Sequence edits to a nanobody against a Pseudomonas YafQ family toxin

The target was the YafQ family toxin of a type II toxin-antitoxin system from Pseudomonas, possibly one domain of the full protein.

Target sequence: MAKKPPKQAQNESPDPKRAALPRRVDYTAEFGKSWERHNRAGRSDMKAMREVMTMIWMGQPLPPSYRDHELRGEWEGTRECHVGGDFLLIYQATEREVVFVDLGTHSELFR

Starting nanobody sequence: EVQLVESGGGVVQPGGSLRLSCVASRISLSDSIIAWYRQTPGNQRDWLATILPDGRTNYADSVKGRFTVSRDNAKNTVYLQMNSLRPEDTALYYCRDLIRNYWGQGTLVTVSS

Here is the predicted structure of the unmutated complex.
Amino acid sequence: MAKKPPKQAQNESPDPKRAALPRRVDYTAEFGKSWERHNRAGRSDMKAMREVMTMIWMGQPLPPSYRDHELRGEWEGTRECHVGGDFLLIYQATEREVVFVDLGTHSELFR
Amino acid sequence: EVQLVESGGGVVQPGGSLRLSCVASRISLSDSIIAWYRQTPGNQRDWLATILPDGRTNYADSVKGRFTVSRDNAKNTVYLQMNSLRPEDTALYYCRDLIRNYWGQGTLVTVSS
Repeated sequence: MAKKPPKQAQNESPDPKRAALPRRVDYTAEFGKSWERHNRAGRSDMKAMREVMTMIWMGQPLPPSYRDHELRGEWEGTRECHVGGDFLLIYQATEREVVFVDLGTHSELFR
Repeated sequence: EVQLVESGGGVVQPGGSLRLSCVASRISLSDSIIAWYRQTPGNQRDWLATILPDGRTNYADSVKGRFTVSRDNAKNTVYLQMNSLRPEDTALYYCRDLIRNYWGQGTLVTVSS
């Protein structure tokens, strides 16, 4: 059920309130497996995860409560945000593409 | 299918140098986050270095100052330059596309007197 991302036309508008064009979205095989595992287990807030993913995809700033930040060391270049408790989303975002890399608890992602 | 292939491993004396290569097919390494790892028998793979699409690099403390990662976009190749090699650097060395979790088959480095 993959959605084809829109082809982006690069023509910067002077309107400062105009939302950025939607970027292409992709997700890894690992993300899919982790999604299925957490969705099946029923203990993780998958609705909140979808909401965060939507904000990221649309280029909306995340509220401070998500503690969105760039990872360090091995994972530098990717970002982590906290969807709630020990439930994390790992993603890479550029001007042209968002890749959802993985989701899960800290121990699942960084063991 | 995507393939990463490491090469450049071999036998070298302590204090010597080697340059490893990681060549990719079916993906552009200039758009990828590429990391190097090494593994000794019976142990987990250890992260060594990462190079980002924008050229930033990061290193594990154990190799900082001795190893340098770089990229040649024209050849779709990432390199690991290893200097001041020691016997404990003996390992199987892997490159990895960090985001999509593609691994090469590894190239063996042996540092021996």

Both the structures and the binding outcomes reported here were computed by structure prediction, and none was measured. Residues are numbered sequentially along each chain.

The first variant, L98R/R100L, changed two binder residues in CDR3. In the starting design, Leu98 packed against target Glu74 and Trp75, and Arg100 formed a salt bridge with target Asp26. The modeled complex suggested that L98R/R100L, versus the running best, loosened binding to the target, so the starting design was kept. The variant's contacts could not be placed reliably. Leucine cannot form a charge pair with Asp26, which may have contributed.

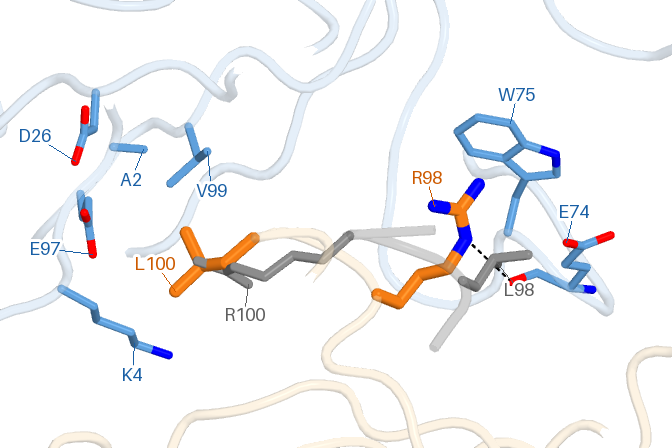
L98R and R100L, with the old side chains in gray, the new ones in orange and target residues including Asp26, Glu74 and Trp75 in blue. Here and below, any dashes link polar atoms that lie close in one sampled model; only those that persist from model to model count as bonds in the text.

The next variant was I33S/R96D. Binder Ile33, in CDR1, packed on target Gly77, while binder Arg96, in CDR3, formed a salt bridge with target Glu74. The binder bearing both edits was predicted to stick to the target worse than the running best, which stayed in place. No trustworthy new contacts emerged. A likely problem was the acidic Asp96 facing the acidic Glu74, although the two edits were not separated.

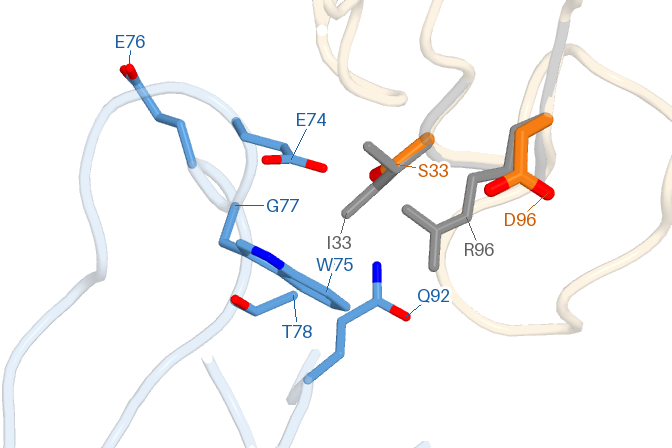
I33S and R96D laid onto the earlier design's pose, with target residues including Glu74, Gly77 and Gln92.

T50L/R56K altered two CDR2 residues. The side chain of Thr50 hydrogen-bonded to the backbone of target Glu74, and Arg56 formed salt bridges with target Glu70 and Glu76. The predicted outcome of T50L/R56K was a destabilized complex, and the running best was retained. The new contacts were unresolved. Because lysine keeps the positive charge while leucine cannot hydrogen-bond through its side chain, T50L is the likelier fault, but this was not isolated.

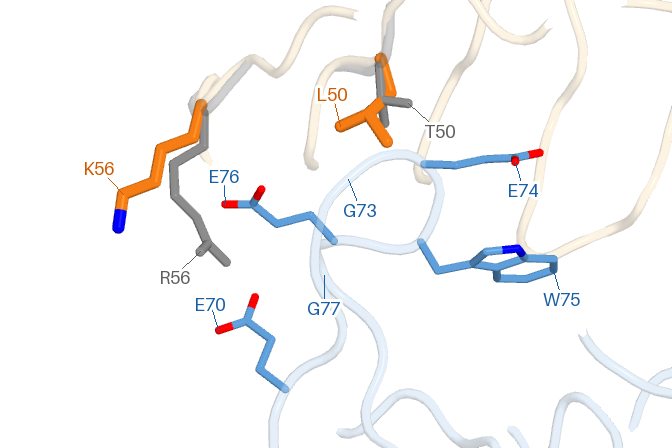
T50L and R56K laid onto the earlier design's pose, with target residues including Glu70, Glu74 and Glu76.

S30I/I99V came next. Binder Ser30, in CDR1, had no lasting contact with the target, and binder Ile99, in CDR3, packed on target Gln92, Val99 and Val101. The variant was classified as affinity-enhancing by prediction and became the running best. Ile30 now packed on target Arg96, and Val99 kept all three of the old contacts. Nearby, the backbone of Asp31 hydrogen-bonded to target Gln92 and the residue packed on Thr94, despite lying close to the like-charged Glu97. The added CDR1 contacts probably helped.

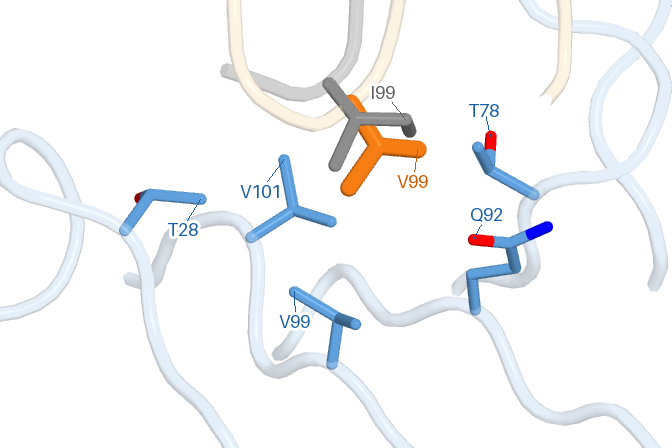
I99V, with target residues including Gln92, Val99 and Val101.

L98T/V99D/N101S changed three CDR3 residues. Leu98 packed on target Glu74 and Trp75, binder Val99 on target Gln92, Val99 and Val101, and Asn101 made only slight contact with target Glu30. With these edits in place, the target was predicted to be engaged far worse than by the running best, which was kept. The variant's pose was too uncertain to read. Placing a charged aspartate where a hydrophobic side chain had met two target valines is a plausible cause.

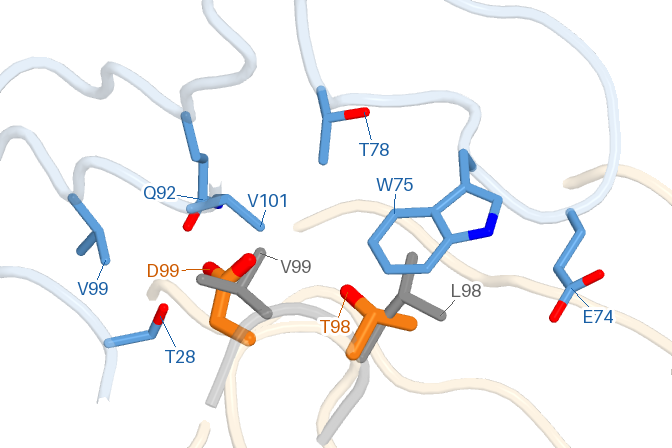
L98T and V99D laid onto the earlier design's pose, with target residues including Trp75, Val99 and Val101.

T57A/N58S/L98R joined two CDR2 edits to one in CDR3. Thr57 had no lasting contact. The side chain of Asn58 hydrogen-bonded to the backbone of target Gly73 and to Glu76, and also packed on Gly73. Leu98 packed on Glu74 and Trp75. The predicted effect on binding was favorable, and this variant became the running best. Ala57 stayed free of the target, Ser58 packed on Gly73 and Glu76, and Arg98 packed on Trp75, while Arg56 lost its salt bridge with Glu76. These contacts do not explain the gain; one possibility is the new positive charge at position 98, near acidic Glu74.

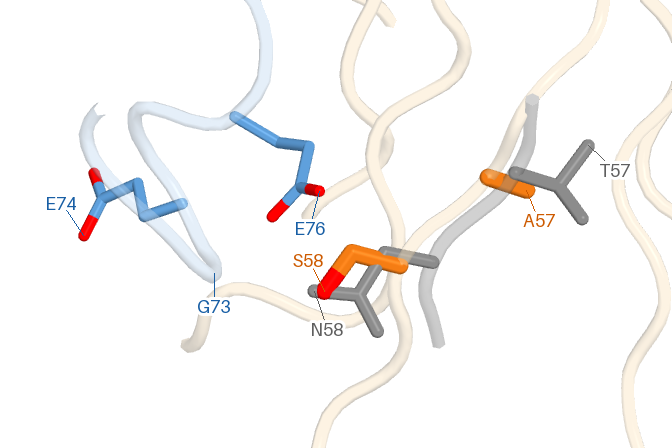
T57A and N58S, with target residues Gly73, Glu74 and Glu76.

D31G/T50K/L52K spanned CDR1 and CDR2. Asp31 hydrogen-bonded through its backbone to target Gln92, packed on Thr94 and Arg96, and formed a salt bridge with Arg96. The Thr50 side chain hydrogen-bonded to the Glu74 backbone and packed on Glu76, and Leu52 packed on Glu76 and Gly77. The modeled complex suggested that the three edits together loosened binding greatly, and the running best did not change. New contacts could not be assigned. Glycine has no side chain to pair with target Arg96, a probable part of the loss.

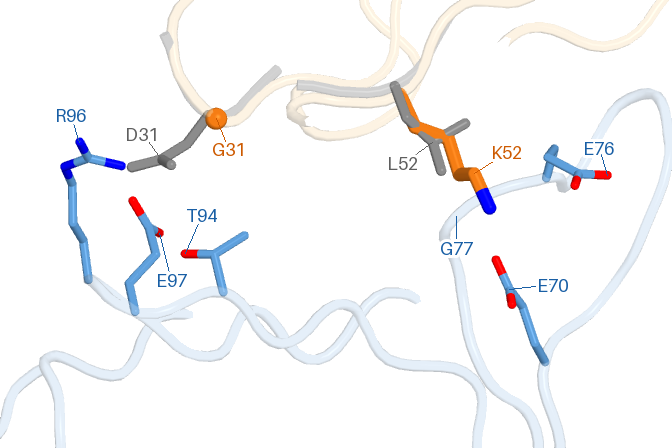
D31G and L52K laid onto the earlier design's pose, with target residues including Glu76, Gly77 and Arg96.

R96K/R98I/R100H replaced three CDR3 arginines. Binder Arg96 formed a salt bridge with target Glu74, Arg98 packed on Trp75, and Arg100 formed salt bridges with Asp26 and Glu97 despite lying near the like-charged Arg24. The binder bearing these edits was predicted to stick to the target worse than the running best, which remained. Lys96 found no stable partner, Ile98 still packed on Trp75, and His100 made only slight contact with Asp26, Thr28 and Val99. The lost charge pairs offer a reasonable explanation.

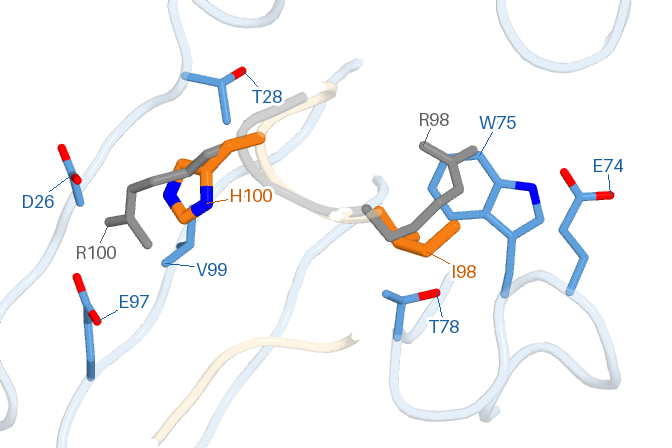
R98I and R100H, with target residues including Asp26, Trp75 and Glu97.

D31P/N101D paired a CDR1 edit with one in CDR3. Asp31 made the backbone hydrogen bond to target Gln92, the packing on Thr94 and Arg96, and the salt bridge with Arg96 described above; Asn101 hydrogen-bonded to target Glu30. The predicted outcome of D31P/N101D was a destabilized complex, so the running best stood. Pro31 retained only a faint contact with Gln92, Asp101 had no lasting contact, and Ile33 no longer packed on Gln92. Proline's lack of charge probably cost the pairing with Arg96.

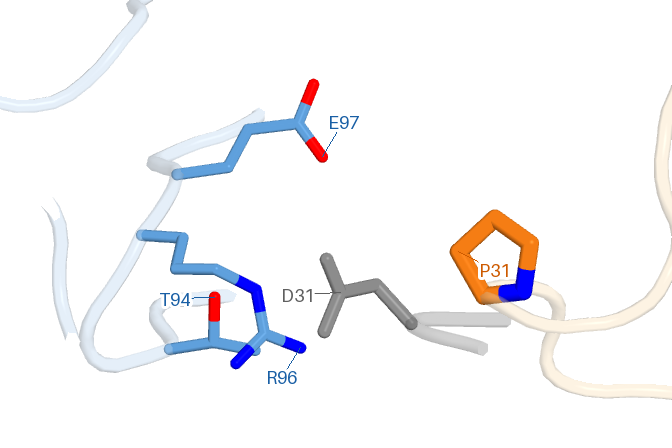
D31P, with target residues Thr94, Arg96 and Glu97.

R100Y/N101H followed, also in CDR3. Arg100 formed salt bridges with target Asp26 and Glu97, near Arg24, and Asn101 hydrogen-bonded to Glu30. The variant was predicted to be affinity-neutral, and the running best was retained. Tyr100 hydrogen-bonded to Asp26 and Glu97 and packed on Thr28 and Val99, while His101 packed on Glu30. The Arg98 side chain gained a hydrogen bond to the Glu74 backbone, but binder Arg96 lost its salt bridge with Glu74. These gains and losses may have roughly cancelled.

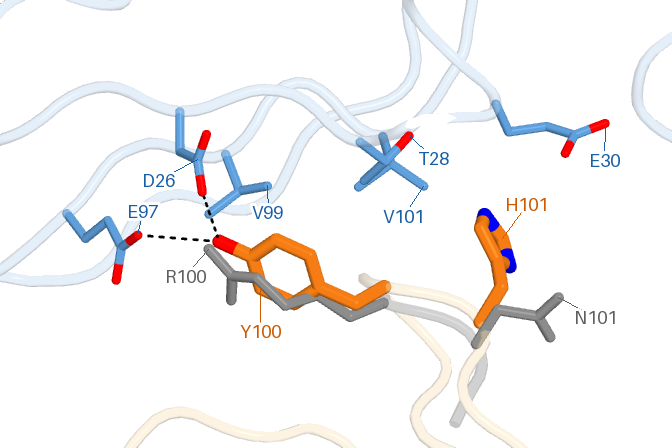
R100Y and N101H, with target residues including Asp26, Glu30 and Glu97.

D31G/T50S/N101P returned to three positions already described. Asp31 contacted target Gln92, Thr94 and Arg96, the Thr50 side chain hydrogen-bonded to the Glu74 backbone and packed on Glu76, and Asn101 hydrogen-bonded to Glu30. With the edits in place, the target was predicted to be engaged far worse than by the running best, which was kept. No dependable contacts could be read. Serine retains a hydroxyl at position 50, so losing the charged Asp31 side chain is a likelier contributor, though not an isolated one.

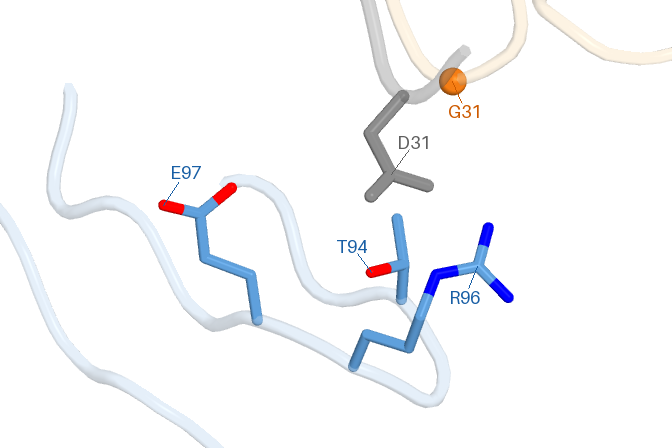
D31G, with target residues Thr94, Arg96 and Glu97.

L52R/S58T/R100S combined two CDR2 edits with one in CDR3. Leu52 packed on target Glu76 and Gly77, Ser58 on Gly73 and Glu76, and Arg100 formed salt bridges with Asp26 and Glu97. The predicted effect on binding was unfavorable, and the running best was unchanged. Arg52 formed salt bridges with Glu70 and Glu76, Thr58 added a hydrogen bond to Glu76, and Arg98 gained one to the Glu74 backbone. However, Arg56 lost its salt bridge with Glu70, and Ser100 only grazed Thr28. The small, uncharged Ser100 probably outweighed the gains.

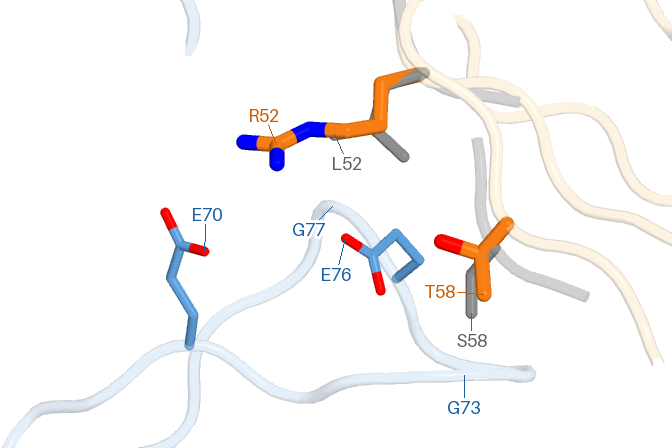
L52R and S58T, with target residues Glu70, Gly73, Glu76 and Gly77.

S32R/R100W changed CDR1 and CDR3. Ser32 had no lasting contact, and Arg100 held its salt bridges with target Asp26 and Glu97. The modeled complex suggested that S32R/R100W tightened binding to the target, and the variant became the running best. Arg32 still lacked a stable contact, whereas Trp100 packed on Asp26, Tyr27, Thr28 and Val99. This came despite the loss of Asp31's backbone hydrogen bond to Gln92, Ile33's packing on Gln92 and Arg56's salt bridge with Glu70. The large aromatic surface of Trp100 is the probable source of the gain.

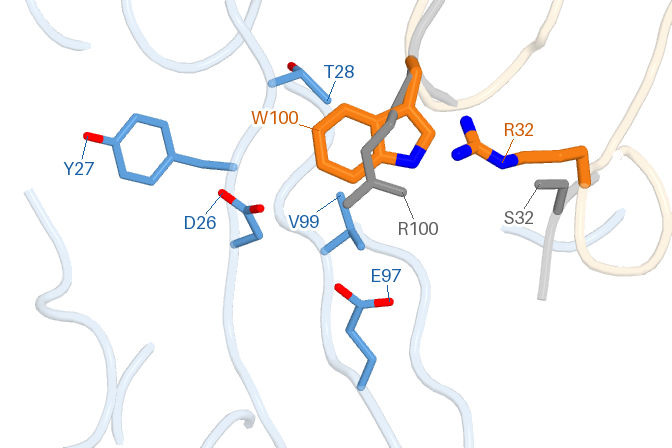
S32R and R100W, with target residues including Asp26, Tyr27 and Val99.

R98Y was a single edit in CDR3, where Arg98 packed on target Trp75. The binder bearing R98Y was predicted to stick to the target far worse than the running best, which was kept. Tyr98 still packed on Trp75. Arg56 regained a salt bridge with Glu70, and the Ser58 side chain hydrogen-bonded to the Gly73 backbone but no longer packed there. Binder Arg96 lost its salt bridge with Glu74. Aromatic contact with Trp75 evidently did not make up for the positive charge lost near Glu74.

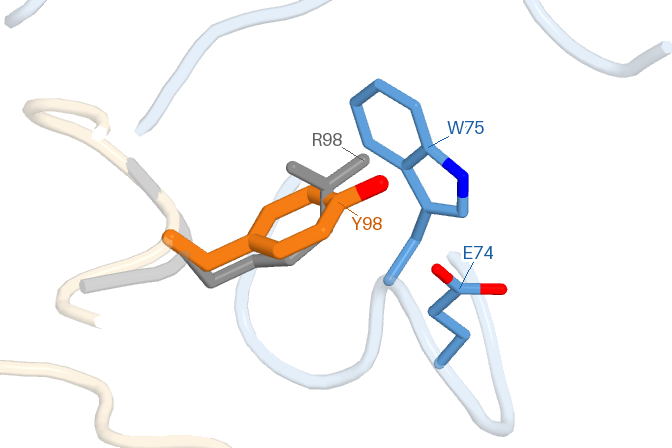
R98Y, with target residues Glu74 and Trp75.

L52S was another single edit, in CDR2, where Leu52 packed on target Glu76 and Gly77. The predicted outcome of L52S was a stabilized complex, and it became the running best. Ser52 packed on Glu76 alone. Asp31 regained its backbone hydrogen bond to Gln92 and its packing on Thr94, and Ile33 now packed on Glu76, while binder Val99 lost its contact with Gln92. A small polar side chain may suit the space beside charged Glu76 better than leucine does.

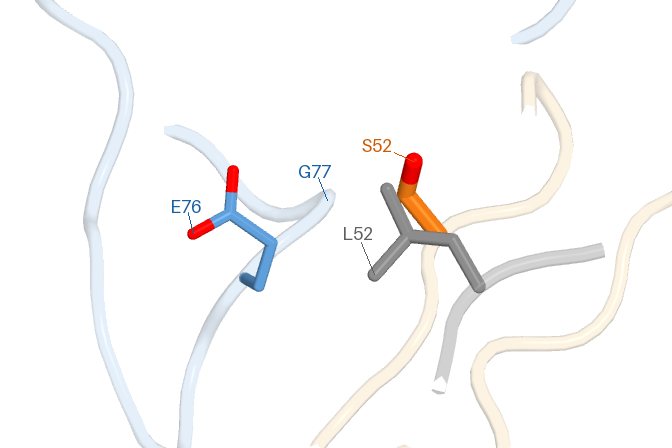
L52S, with target residues Glu76 and Gly77.

I30L/I33L/R98W changed two CDR1 residues and one in CDR3. Ile30 lightly contacted target Arg96, Ile33 packed on Glu76, Gly77 and Gln92, and Arg98 both formed a salt bridge with Glu74 and packed on Trp75. The variant was predicted to be strongly affinity-reducing, and the running best was retained. Leu30 packed on target Arg96, Leu33 lost Gln92, and Trp98 packed on Trp75 and Thr78. Thr50 lost its packing on Glu74, and Ser58 lost its hydrogen bonds to the Gly73 backbone and Glu76. The missing charge pair with Glu74 is a likely contributor.

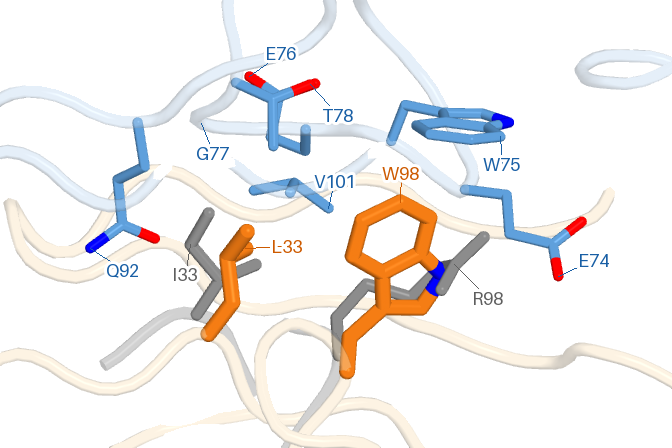
I33L and R98W, with target residues including Glu74, Trp75 and Gln92.

D31N/T50D altered CDR1 and CDR2. Asp31 hydrogen-bonded through its backbone to target Gln92, packed on Thr94 and formed a salt bridge with Arg96. The Thr50 side chain hydrogen-bonded to the Glu74 backbone, and the residue packed on Glu74 and Glu76. With both edits in place, the target was predicted to be engaged far worse than by the running best, which stayed. The new contacts were not resolved. Asp50 would add negative charge beside two glutamates, a probable source of repulsion.

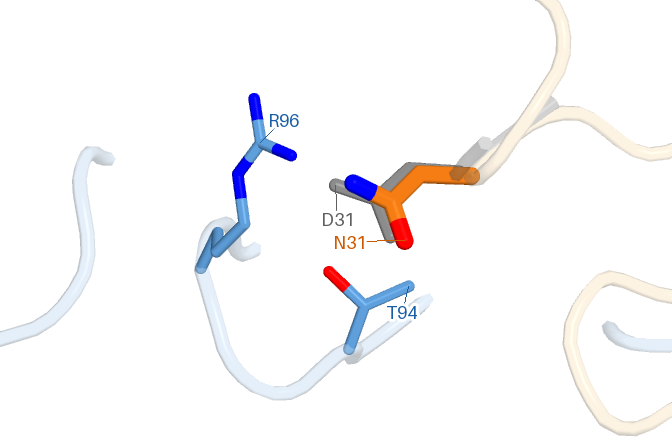
D31N laid onto the earlier design's pose, with target residues Thr94 and Arg96.

S58Y/R98S joined CDR2 and CDR3. The Ser58 side chain hydrogen-bonded to the target Gly73 backbone and to Glu76, and the residue packed on both; Arg98 formed a salt bridge with Glu74 and packed on Trp75. The predicted effect on binding was strongly unfavorable, and the running best was kept. The replacement contacts remained unclear. Serine at 98 cannot pair with Glu74, which probably mattered, though the bulk of Tyr58 may also have done so.

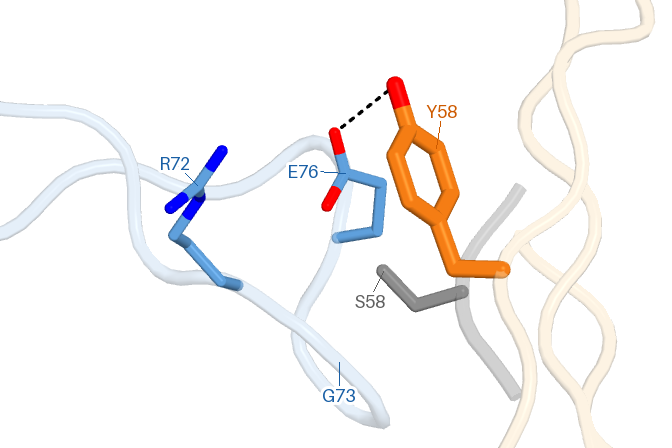
S58Y, with target residues Arg72, Gly73 and Glu76.

The overall best design was therefore the L52S variant, which also carried S30I, S32R, T57A, N58S, L98R, I99V and R100W. It was predicted to bind far better than the starting design.

Final nanobody sequence: EVQLVESGGGVVQPGGSLRLSCVASRISLIDRIIAWYRQTPGNQRDWLATISPDGRASYADSVKGRFTVSRDNAKNTVYLQMNSLRPEDTALYYCRDRVWNYWGQGTLVTVSS

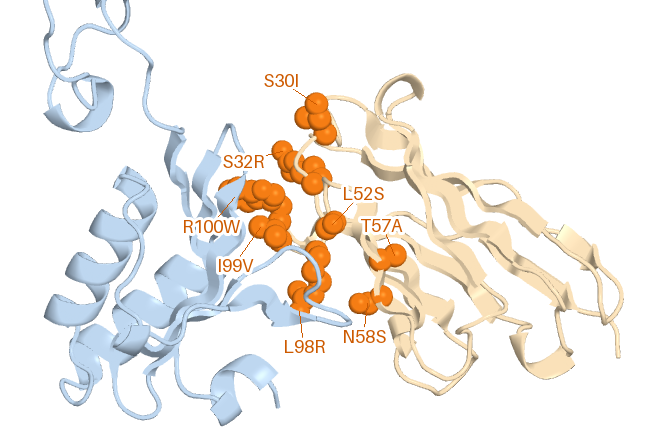
The whole final complex, with the target in pale blue, the binder in pale orange and the side chains that differ from the start as orange spheres.

The predictions favor a binder that meets this target's acidic patch, Glu74 and Glu76, with well-placed positive charge. Arginine at 98 has the clearest support: R98Y alone was far worse, and isoleucine, tryptophan and serine there all appeared in losing combinations. Arg96 and Arg56 also pair with this patch, and their replacements fared poorly, though always alongside other edits. Beside them, position 52 favors a small polar serine over leucine, as a single edit showed. Thr50 and Ser58 supply hydrogen bonds and are best kept; no replacement for either residue improved the prediction, but none was tested alone.

On the other side of the interface, Asp31 suits target Arg96, and glycine, proline and asparagine all came in losing sets. Position 33 favors isoleucine, and position 99 a compact hydrophobic residue such as valine, facing target Val101. Position 100 favors a broad aromatic: tryptophan came with a gain and tyrosine with no change, whereas leucine, histidine and serine came with losses. Framework residues Tyr37 and Trp47 also contact Glu74 but were never varied. The features to avoid are added acid near Glu74 and Glu76, a charged residue at 99, and loss of the positive charge at 98. The roles of Arg32 and Ala57, which lack lasting contacts, remain unresolved.